# Designing a minibinder against a bacterial pseudouridine synthase

The target, a bacterial pseudouridine synthase or one domain of it: MALILFNKPYGVLCQFSDERTGPPRPTLAAYIDRPGFYPAGRLDLDSEGLLLLTDDGRLQARIADPRFKMPKTYLVQVEGDPDEAALAALRHGVRLKDGPTLPAQVERIEAPALWPRDPPVRFRKSVPDRWLRLTIREGRNRQVRRMTAAIGHPTLRLVRWRIGDWTLDGIPQGQWRDA

The starting design, a 73-residue minibinder: DEEKYFYMEAIVENADSRAKAIRAAFRYMRENGIKFGEIKMRDEKTGKVENIEIDLNNPDDAFIRDIYLEEFD

This is the structural model for those sequences.
Amino acid sequence: MALILFNKPYGVLCQFSDERTGPPRPTLAAYIDRPGFYPAGRLDLDSEGLLLLTDDGRLQARIADPRFKMPKTYLVQVEGDPDEAALAALRHGVRLKDGPTLPAQVERIEAPALWPRDPPVRFRKSVPDRWLRLTIREGRNRQVRRMTAAIGHPTLRLVRWRIGDWTLDGIPQGQWRDA
Amino acid sequence: DEEKYFYMEAIVENADSRAKAIRAAFRYMRENGIKFGEIKMRDEKTGKVENIEIDLNNPDDAFIRDIYLEEFD
């Protein structure tokens, strides 16, 4: 039973092949040469950060199973300057189309020392942006993006930093290591 | 023909009213085929003004629009 931690770049498909006929999109195959390994969970094409991969189906199922409520921590660049009431709304739960979100940990943070996003995030001259650290114990489709949109501060950049006890610390973009 | 442009002013009281203003702008722009616009938001409490410039030819803006319209429709 083996686990690897991958720092997924923006615009890379969270799979080893691209089945569509358009211009090819980068896949995990461009970054990971570990036969028999496959993703444990998913990360959106337009998101960055921690992806776990394993060669063990039992471990994959355990990591991906929402019943275990594994904590996931994101570094989130949002449009505007959310006040404390907006942050409290995220913490208590926001109403999404598929139901209210569970309580979350939310902190305003200083801009983290991250690699640049390629392509760069759209610059907005007349509106500030701020960074949040957000920890949730659920994984609905595009959940963080939907949550911040619901408080009027949509996500500009999303980096998954932690899943459970595993983090990106020490892992450069596009690289991976054994757990 | 002339390039369409969306303009909206909103008074914002809280997170909910801010989200509603953004959704209303994106909904109108989609319904009328408008790709460029601006939302001027005035904070009711502080009087602070923010101008959110929208260019739906930019993928980041188009993605945000899709989040709002999929989530709130």

The site on the target includes a helical stretch from Arg145 to Ile151, the following loop through Pro154, and a basic loop carrying Arg117, Arg122 and Arg124. Asp46, Ala86 and Lys97 also take part. The binder meets this surface mainly with its first and second helices and third strand.

All structures and binding effects here are computed, not measured. Each step changes binder residues in the working design, the best version so far.

## Step 1: Phe63Pro

In your opinion, does Phe63Pro push predicted affinity up or down?

Result: Far down.

In the binder's second helix, Phe63 rests against target Asp46, Arg142 and Arg145. With proline, the model cannot place the binder reliably. Proline lacks a backbone amide hydrogen and probably disrupts the helix, so the starting design stays.

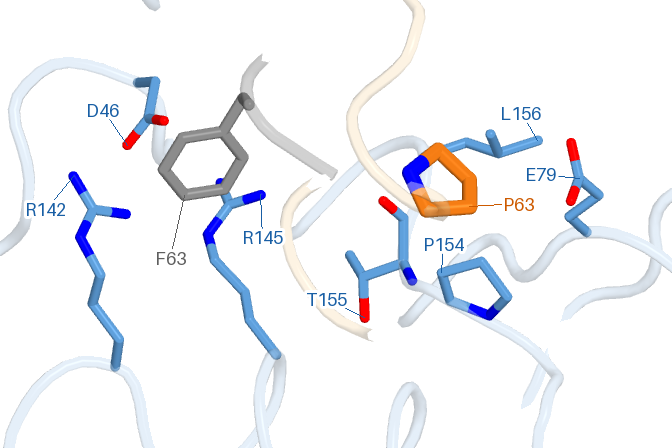
Phe63Pro is overlaid on the earlier pose near target Asp46, Arg142 and Arg145, with the old side chain gray, the new one orange and target residues blue. Here and below, any dashes link polar atoms that lie close in one sampled model; the text follows the consensus of the predictions, so the two can differ.

## Step 2: Glu53Gln/Asn58Asp/Ile67Glu

What does Glu53Gln/Asn58Asp/Ile67Glu do to computed affinity?

Result: Lowers it sharply.

Beforehand, Glu53 in the third strand grazes target Arg122 and Arg124, loop residue Asn58 touches Arg122, and Ile67 in the second helix lies against Arg142, Arg145 and Arg146. Adding acids near arginines looks attractive, yet no dependable pose emerges. The set is dropped, with no single change identifiable as the cause.

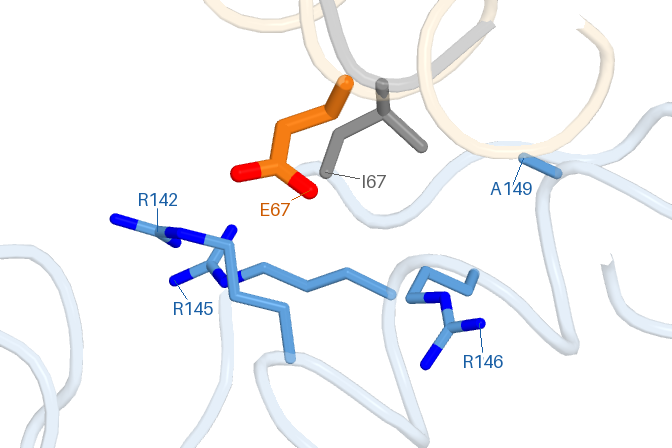
Ile67Glu is overlaid on the earlier pose beside target Arg142, Arg145 and Arg146.

## Step 3: Ile52Asp/Glu71Ser/Phe72His

How would Ile52Asp/Glu71Ser/Phe72His alter modelled engagement with the target?

Result: It weakens engagement greatly.

Binder Ile52 touches target Glu79, and Phe72 covers Ala150. Glu71, late in the second helix, forms a salt bridge with Arg146 and a hydrogen bond to the Lys97 backbone. The variant's placement is uncertain, and it is discarded. Serine's short reach, reduced hydrophobicity or an acid beside Glu79 could each contribute.

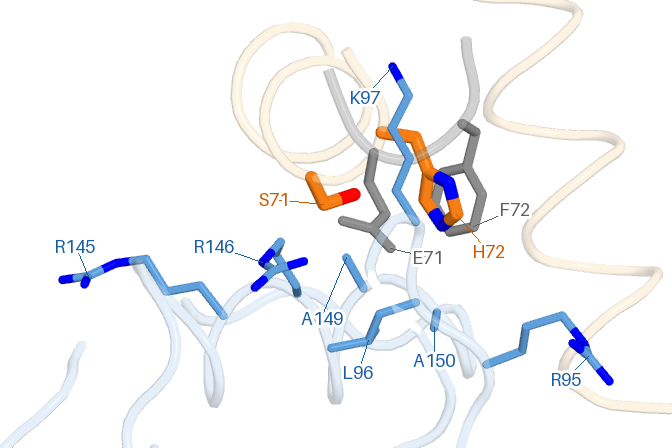
Glu71Ser and Phe72His appear with target Leu96, Lys97, Arg146 and Ala150.

## Step 4: Glu50Phe/Asn58Gln/Asp61Gln

Would you expect Glu50Phe/Asn58Gln/Asp61Gln to move affinity up or down?

Result: Down, by a wide predicted margin.

Binder Glu50 touches target Val127, Asn58 touches Arg122, and Asp61 in the second helix forms salt bridges with Arg122 and Arg124. The model finds no convincing arrangement for the variant, which is rejected. Losing Asp61's charge is a plausible cause, though it is not tested alone.

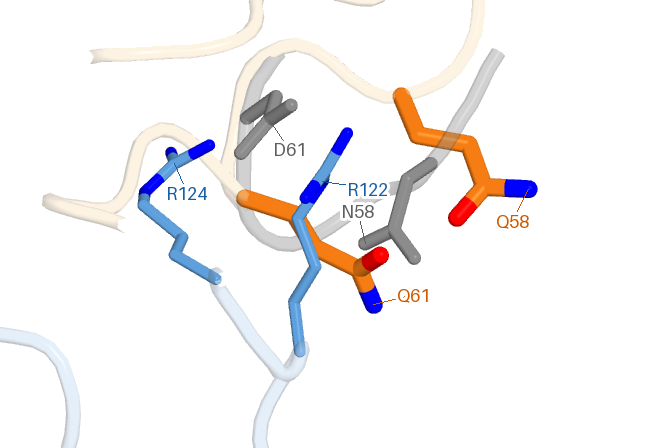
Asp61Gln and Asn58Gln are overlaid on the earlier pose near target Arg122 and Arg124.

## Step 5: Tyr68Asn/Glu70Ser/Phe72Arg

What effect does Tyr68Asn/Glu70Ser/Phe72Arg have on predicted affinity?

Result: It lowers it steeply.

Tyr68, in the binder's second helix, lies against target Ala149 and Pro154 and hydrogen-bonds to the Ala149 backbone. Glu70's backbone bonds to Lys97, and Phe72 covers Ala150. Replacing both aromatic rings may strip this nonpolar patch of its partners, but no trustworthy pose is available to check. The starting design remains.

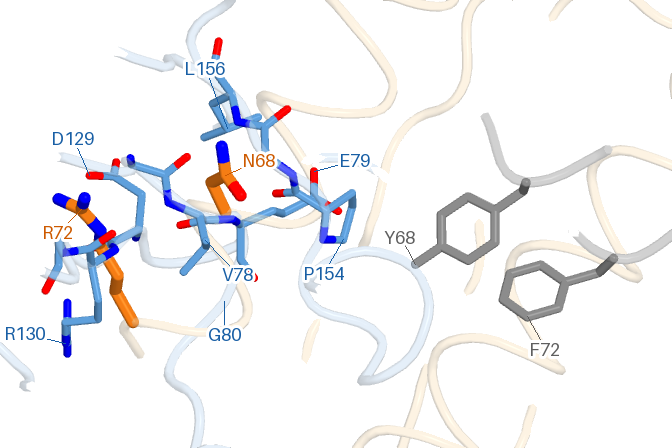
Tyr68Asn and Phe72Arg are overlaid on the earlier pose, with target residues including Glu79, Pro154 and Leu156.

## Step 6: Ile67Thr

How would Ile67Thr affect computed engagement?

Result: It strengthens engagement.

Isoleucine touches target Arg142, Arg145 and Arg146, whereas threonine touches only Arg146. Elsewhere, binder Asn51 gains a backbone hydrogen bond with target Ser126, while Asp60 stops packing against Arg122 and Glu70 loses its bond to Lys97. The contacts alone do not explain the gain, but a smaller, neutral, polar side chain may suit these charged surroundings. This becomes the working design.

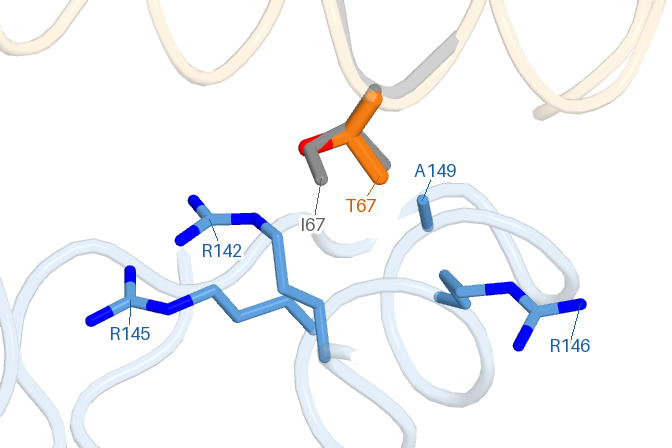
Ile67Thr is shown with target Arg142, Arg145, Arg146 and Ala149.

## Step 7: Glu50Asp/Glu53Tyr/Tyr68Leu

Which way do you think Glu50Asp/Glu53Tyr/Tyr68Leu sends predicted affinity?

Result: Down.

Binder Asp50 still touches target Val127. Tyr53 keeps the backbone hydrogen bond to Arg122 but loses the salt bridge that Glu53 makes with Lys125 in the working design. Leu68 retains contact with Ala149 but gives up the hydrogen bond and Pro154. Any of these losses could matter, and the set is not kept.

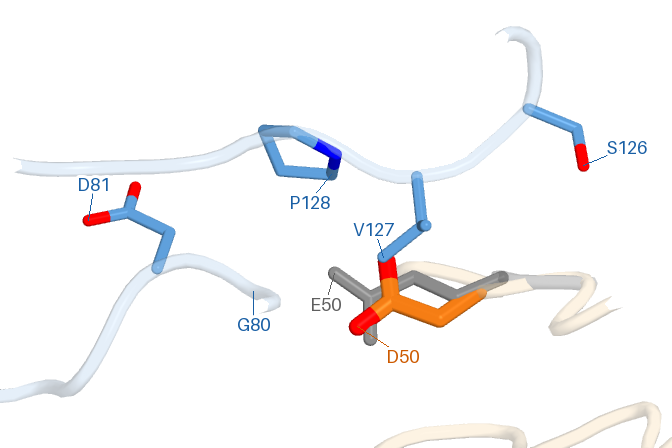
Glu50Asp is shown near target Ser126, Val127 and Pro128.

## Step 8: Tyr68Met

What does Tyr68Met do to modelled affinity?

Result: Lowers it.

Methionine still reaches target Ala149 and Pro154, but has no hydroxyl to offer the Ala149 backbone. In the binder's first helix, Ala19 and Ile22 also lose contact with target Ala150 and Gly152. Nonpolar bulk alone seems an incomplete substitute, so tyrosine stays.

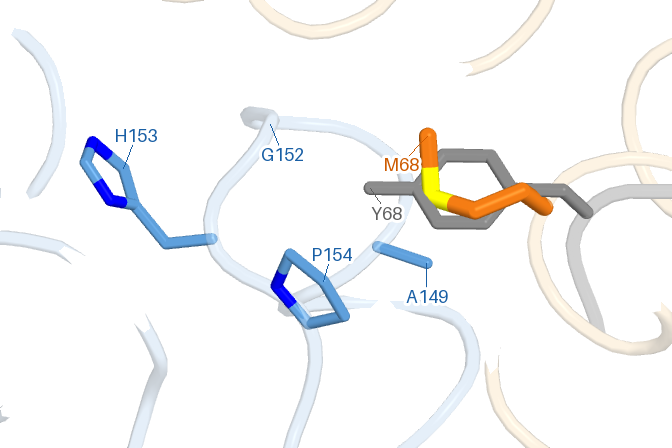
Tyr68Met is shown beside target Ala149 and Pro154.

## Step 9: Ala19Ile

How would Ala19Ile change predicted engagement?

Result: It weakens engagement severely.

Ala19, in the binder's first helix, sits against target Ala150. With isoleucine there, the model cannot settle on a pose. The branched side chain probably crowds a close fit, and alanine is retained.

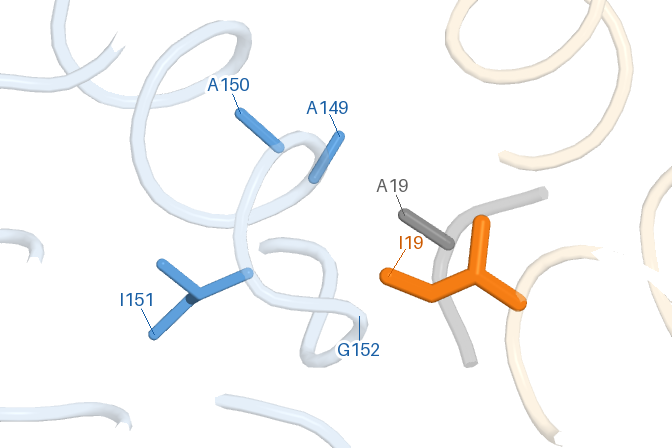
Ala19Ile is shown near target Ala150, Ile151 and Gly152.

## Step 10: Tyr68Leu

What is your guess for Tyr68Leu alone: computed affinity up or down?

Result: A long way down.

Leucine touches target Ala149 but loses both the hydrogen bond and Pro154. Binder Arg18, Ala19 and Ile22 also lose packing against target Ala150 or Gly152. Methionine's smaller penalty suggests that reaching Pro154 matters alongside the hydrogen bond. Why leucine costs less in step 7's combination is unclear. Tyr68 remains.

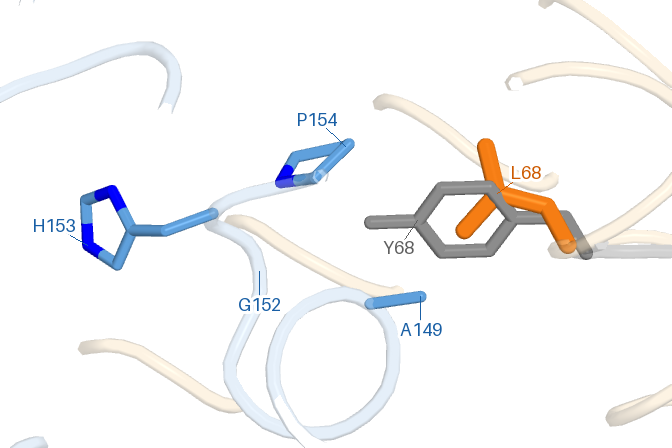
Tyr68Leu is shown with target Ala149, Gly152, His153 and Pro154.

## Step 11: Phe63Asn

What does Phe63Asn do to expected affinity?

Result: Nothing meaningful; it holds about steady.

In the working design, Phe63 packs only against target Asp46. Asparagine replaces that contact with a hydrogen bond to the same residue. The ring therefore seems dispensable, consistent with proline's problem being the backbone. With no clear gain, Phe63 stays.

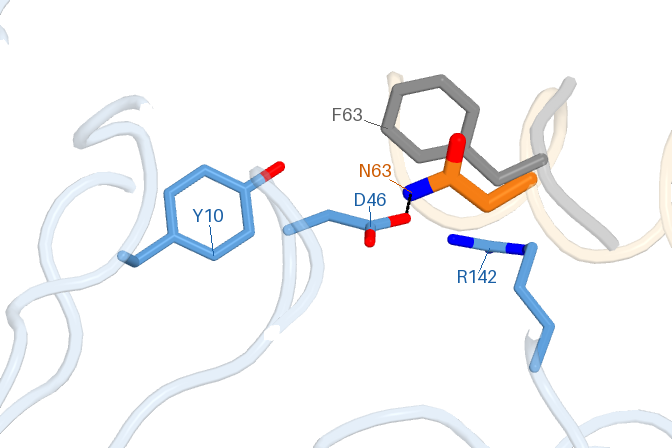
Phe63Asn is shown with target Tyr10, Asp46 and Arg142.

## Step 12: Glu13Lys

How would Glu13Lys influence modelled engagement?

Result: It leaves engagement essentially unchanged.

Position 13 lies in a binder loop, and neither side chain makes lasting contact with the target. That probably explains why reversing the charge matters so little. The change is not adopted.

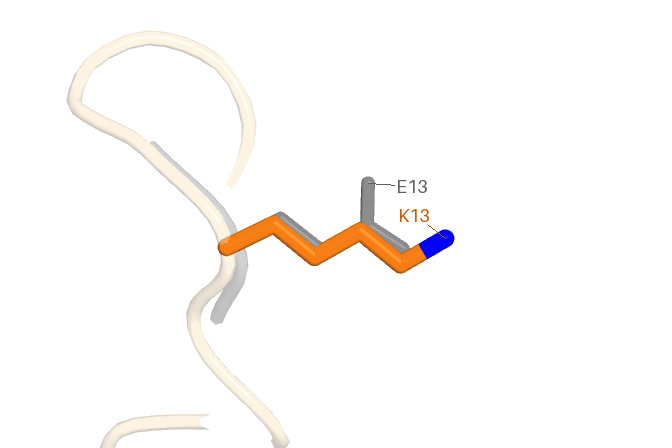
Glu13Lys is shown with no target residue close enough to draw.

## Step 13: Ala15Pro/Glu53Asp/Asn58His

In your view, does Ala15Pro/Glu53Asp/Asn58His take predicted affinity up or down?

Result: Up.

Binder Pro15 adds target Ala85 to alanine's contacts with Ala86 and Ile151. It sits at the start of the first helix, where proline is often tolerated. Asp53 keeps the backbone hydrogen bond to Arg122 and moves its salt bridge from Lys125 to Arg122. His58 touches Arg122, as asparagine does.

Elsewhere, binder Asp73 gains a salt bridge with target Lys97, and the bond between binder Asn51 and target Ser126 disappears. The credit cannot be divided, and all three changes enter the working design.

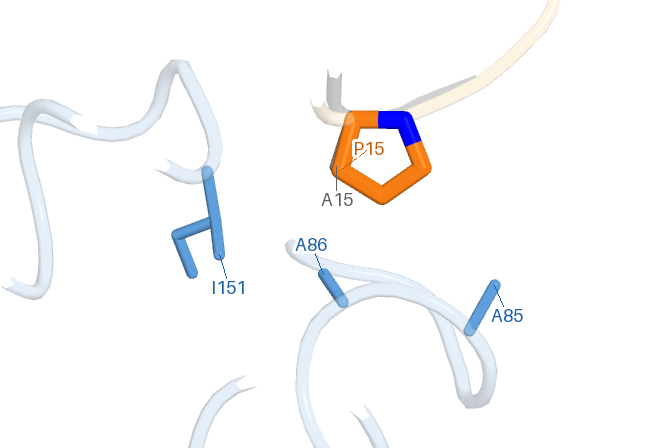
Ala15Pro is shown against target Ala85, Ala86 and Ile151.

## Step 14: Phe63Met

What does Phe63Met mean for computed affinity?

Result: Little; affinity stays about level.

Methionine trades contact with target Asp46 for Arg145. Binder Asp53 gains a backbone hydrogen bond to target Arg124, while Asp73 loses its salt bridge with Lys97. These shifts may offset each other, and the working design stands.

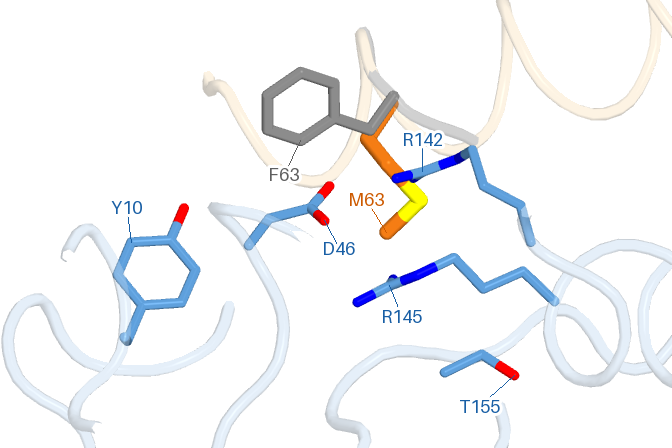
Phe63Met is shown near target Asp46, Arg142 and Arg145.

## Step 15: Phe63Leu

How would Phe63Leu shift predicted engagement?

Result: It leaves engagement much the same.

Leucine keeps contact with target Asp46 and adds Arg145, without clear benefit. Position 63 appears to accept varied side chains as long as the helix is preserved. Phenylalanine is kept.

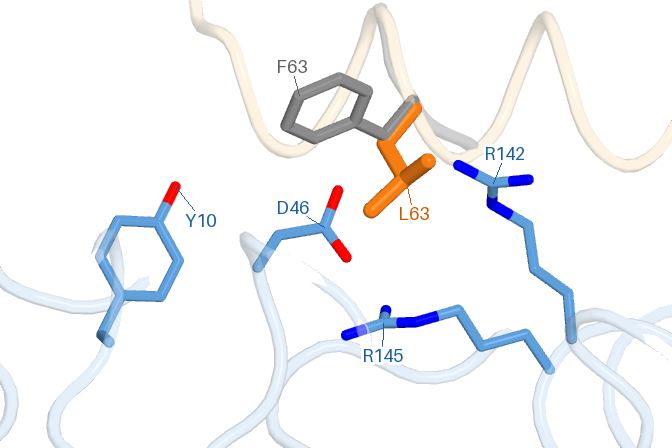
Phe63Leu is shown with target Tyr10, Asp46, Arg142 and Arg145.

## What this target wants

The best design carries Ala15Pro/Glu53Asp/Asn58His/Ile67Thr. Its predicted binding is far better than the starting design's, and its interface is modelled with confidence.

Its sequence: DEEKYFYMEAIVENPDSRAKAIRAAFRYMRENGIKFGEIKMRDEKTGKVENIDIDLNHPDDAFIRDTYLEEFD

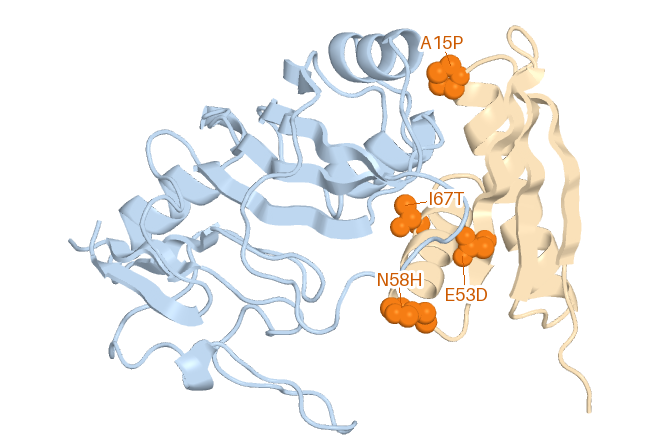
The whole final complex shows the target in pale blue, the binder in pale orange and the side chains that differ from the start as orange spheres.

The predictions favor a close fit around target Ala149 to Pro154. Single changes support tyrosine at binder position 68, supplying both packing and a hydrogen bond, a small residue at 19, and threonine over isoleucine at 67. Binder Arg18, Ile22, Ile64 and Phe72 complete this patch, with Pro15 at its edge.

The modelled interface also pairs binder acids with target bases: Asp53 and Asp61 with Arg122, Asp61 with Arg124, Asp60 with Arg117, Glu71 with Arg146, and Asp73 with Lys97. Their individual contributions are not isolated, nor is that of His58 against Arg122.

Positions 13 and 63 have some latitude. The predictions argue against proline at 63, branched bulk at 19, leucine or methionine at 68 and, more tentatively, removing the charges at 61 and 71 or the ring of Phe72.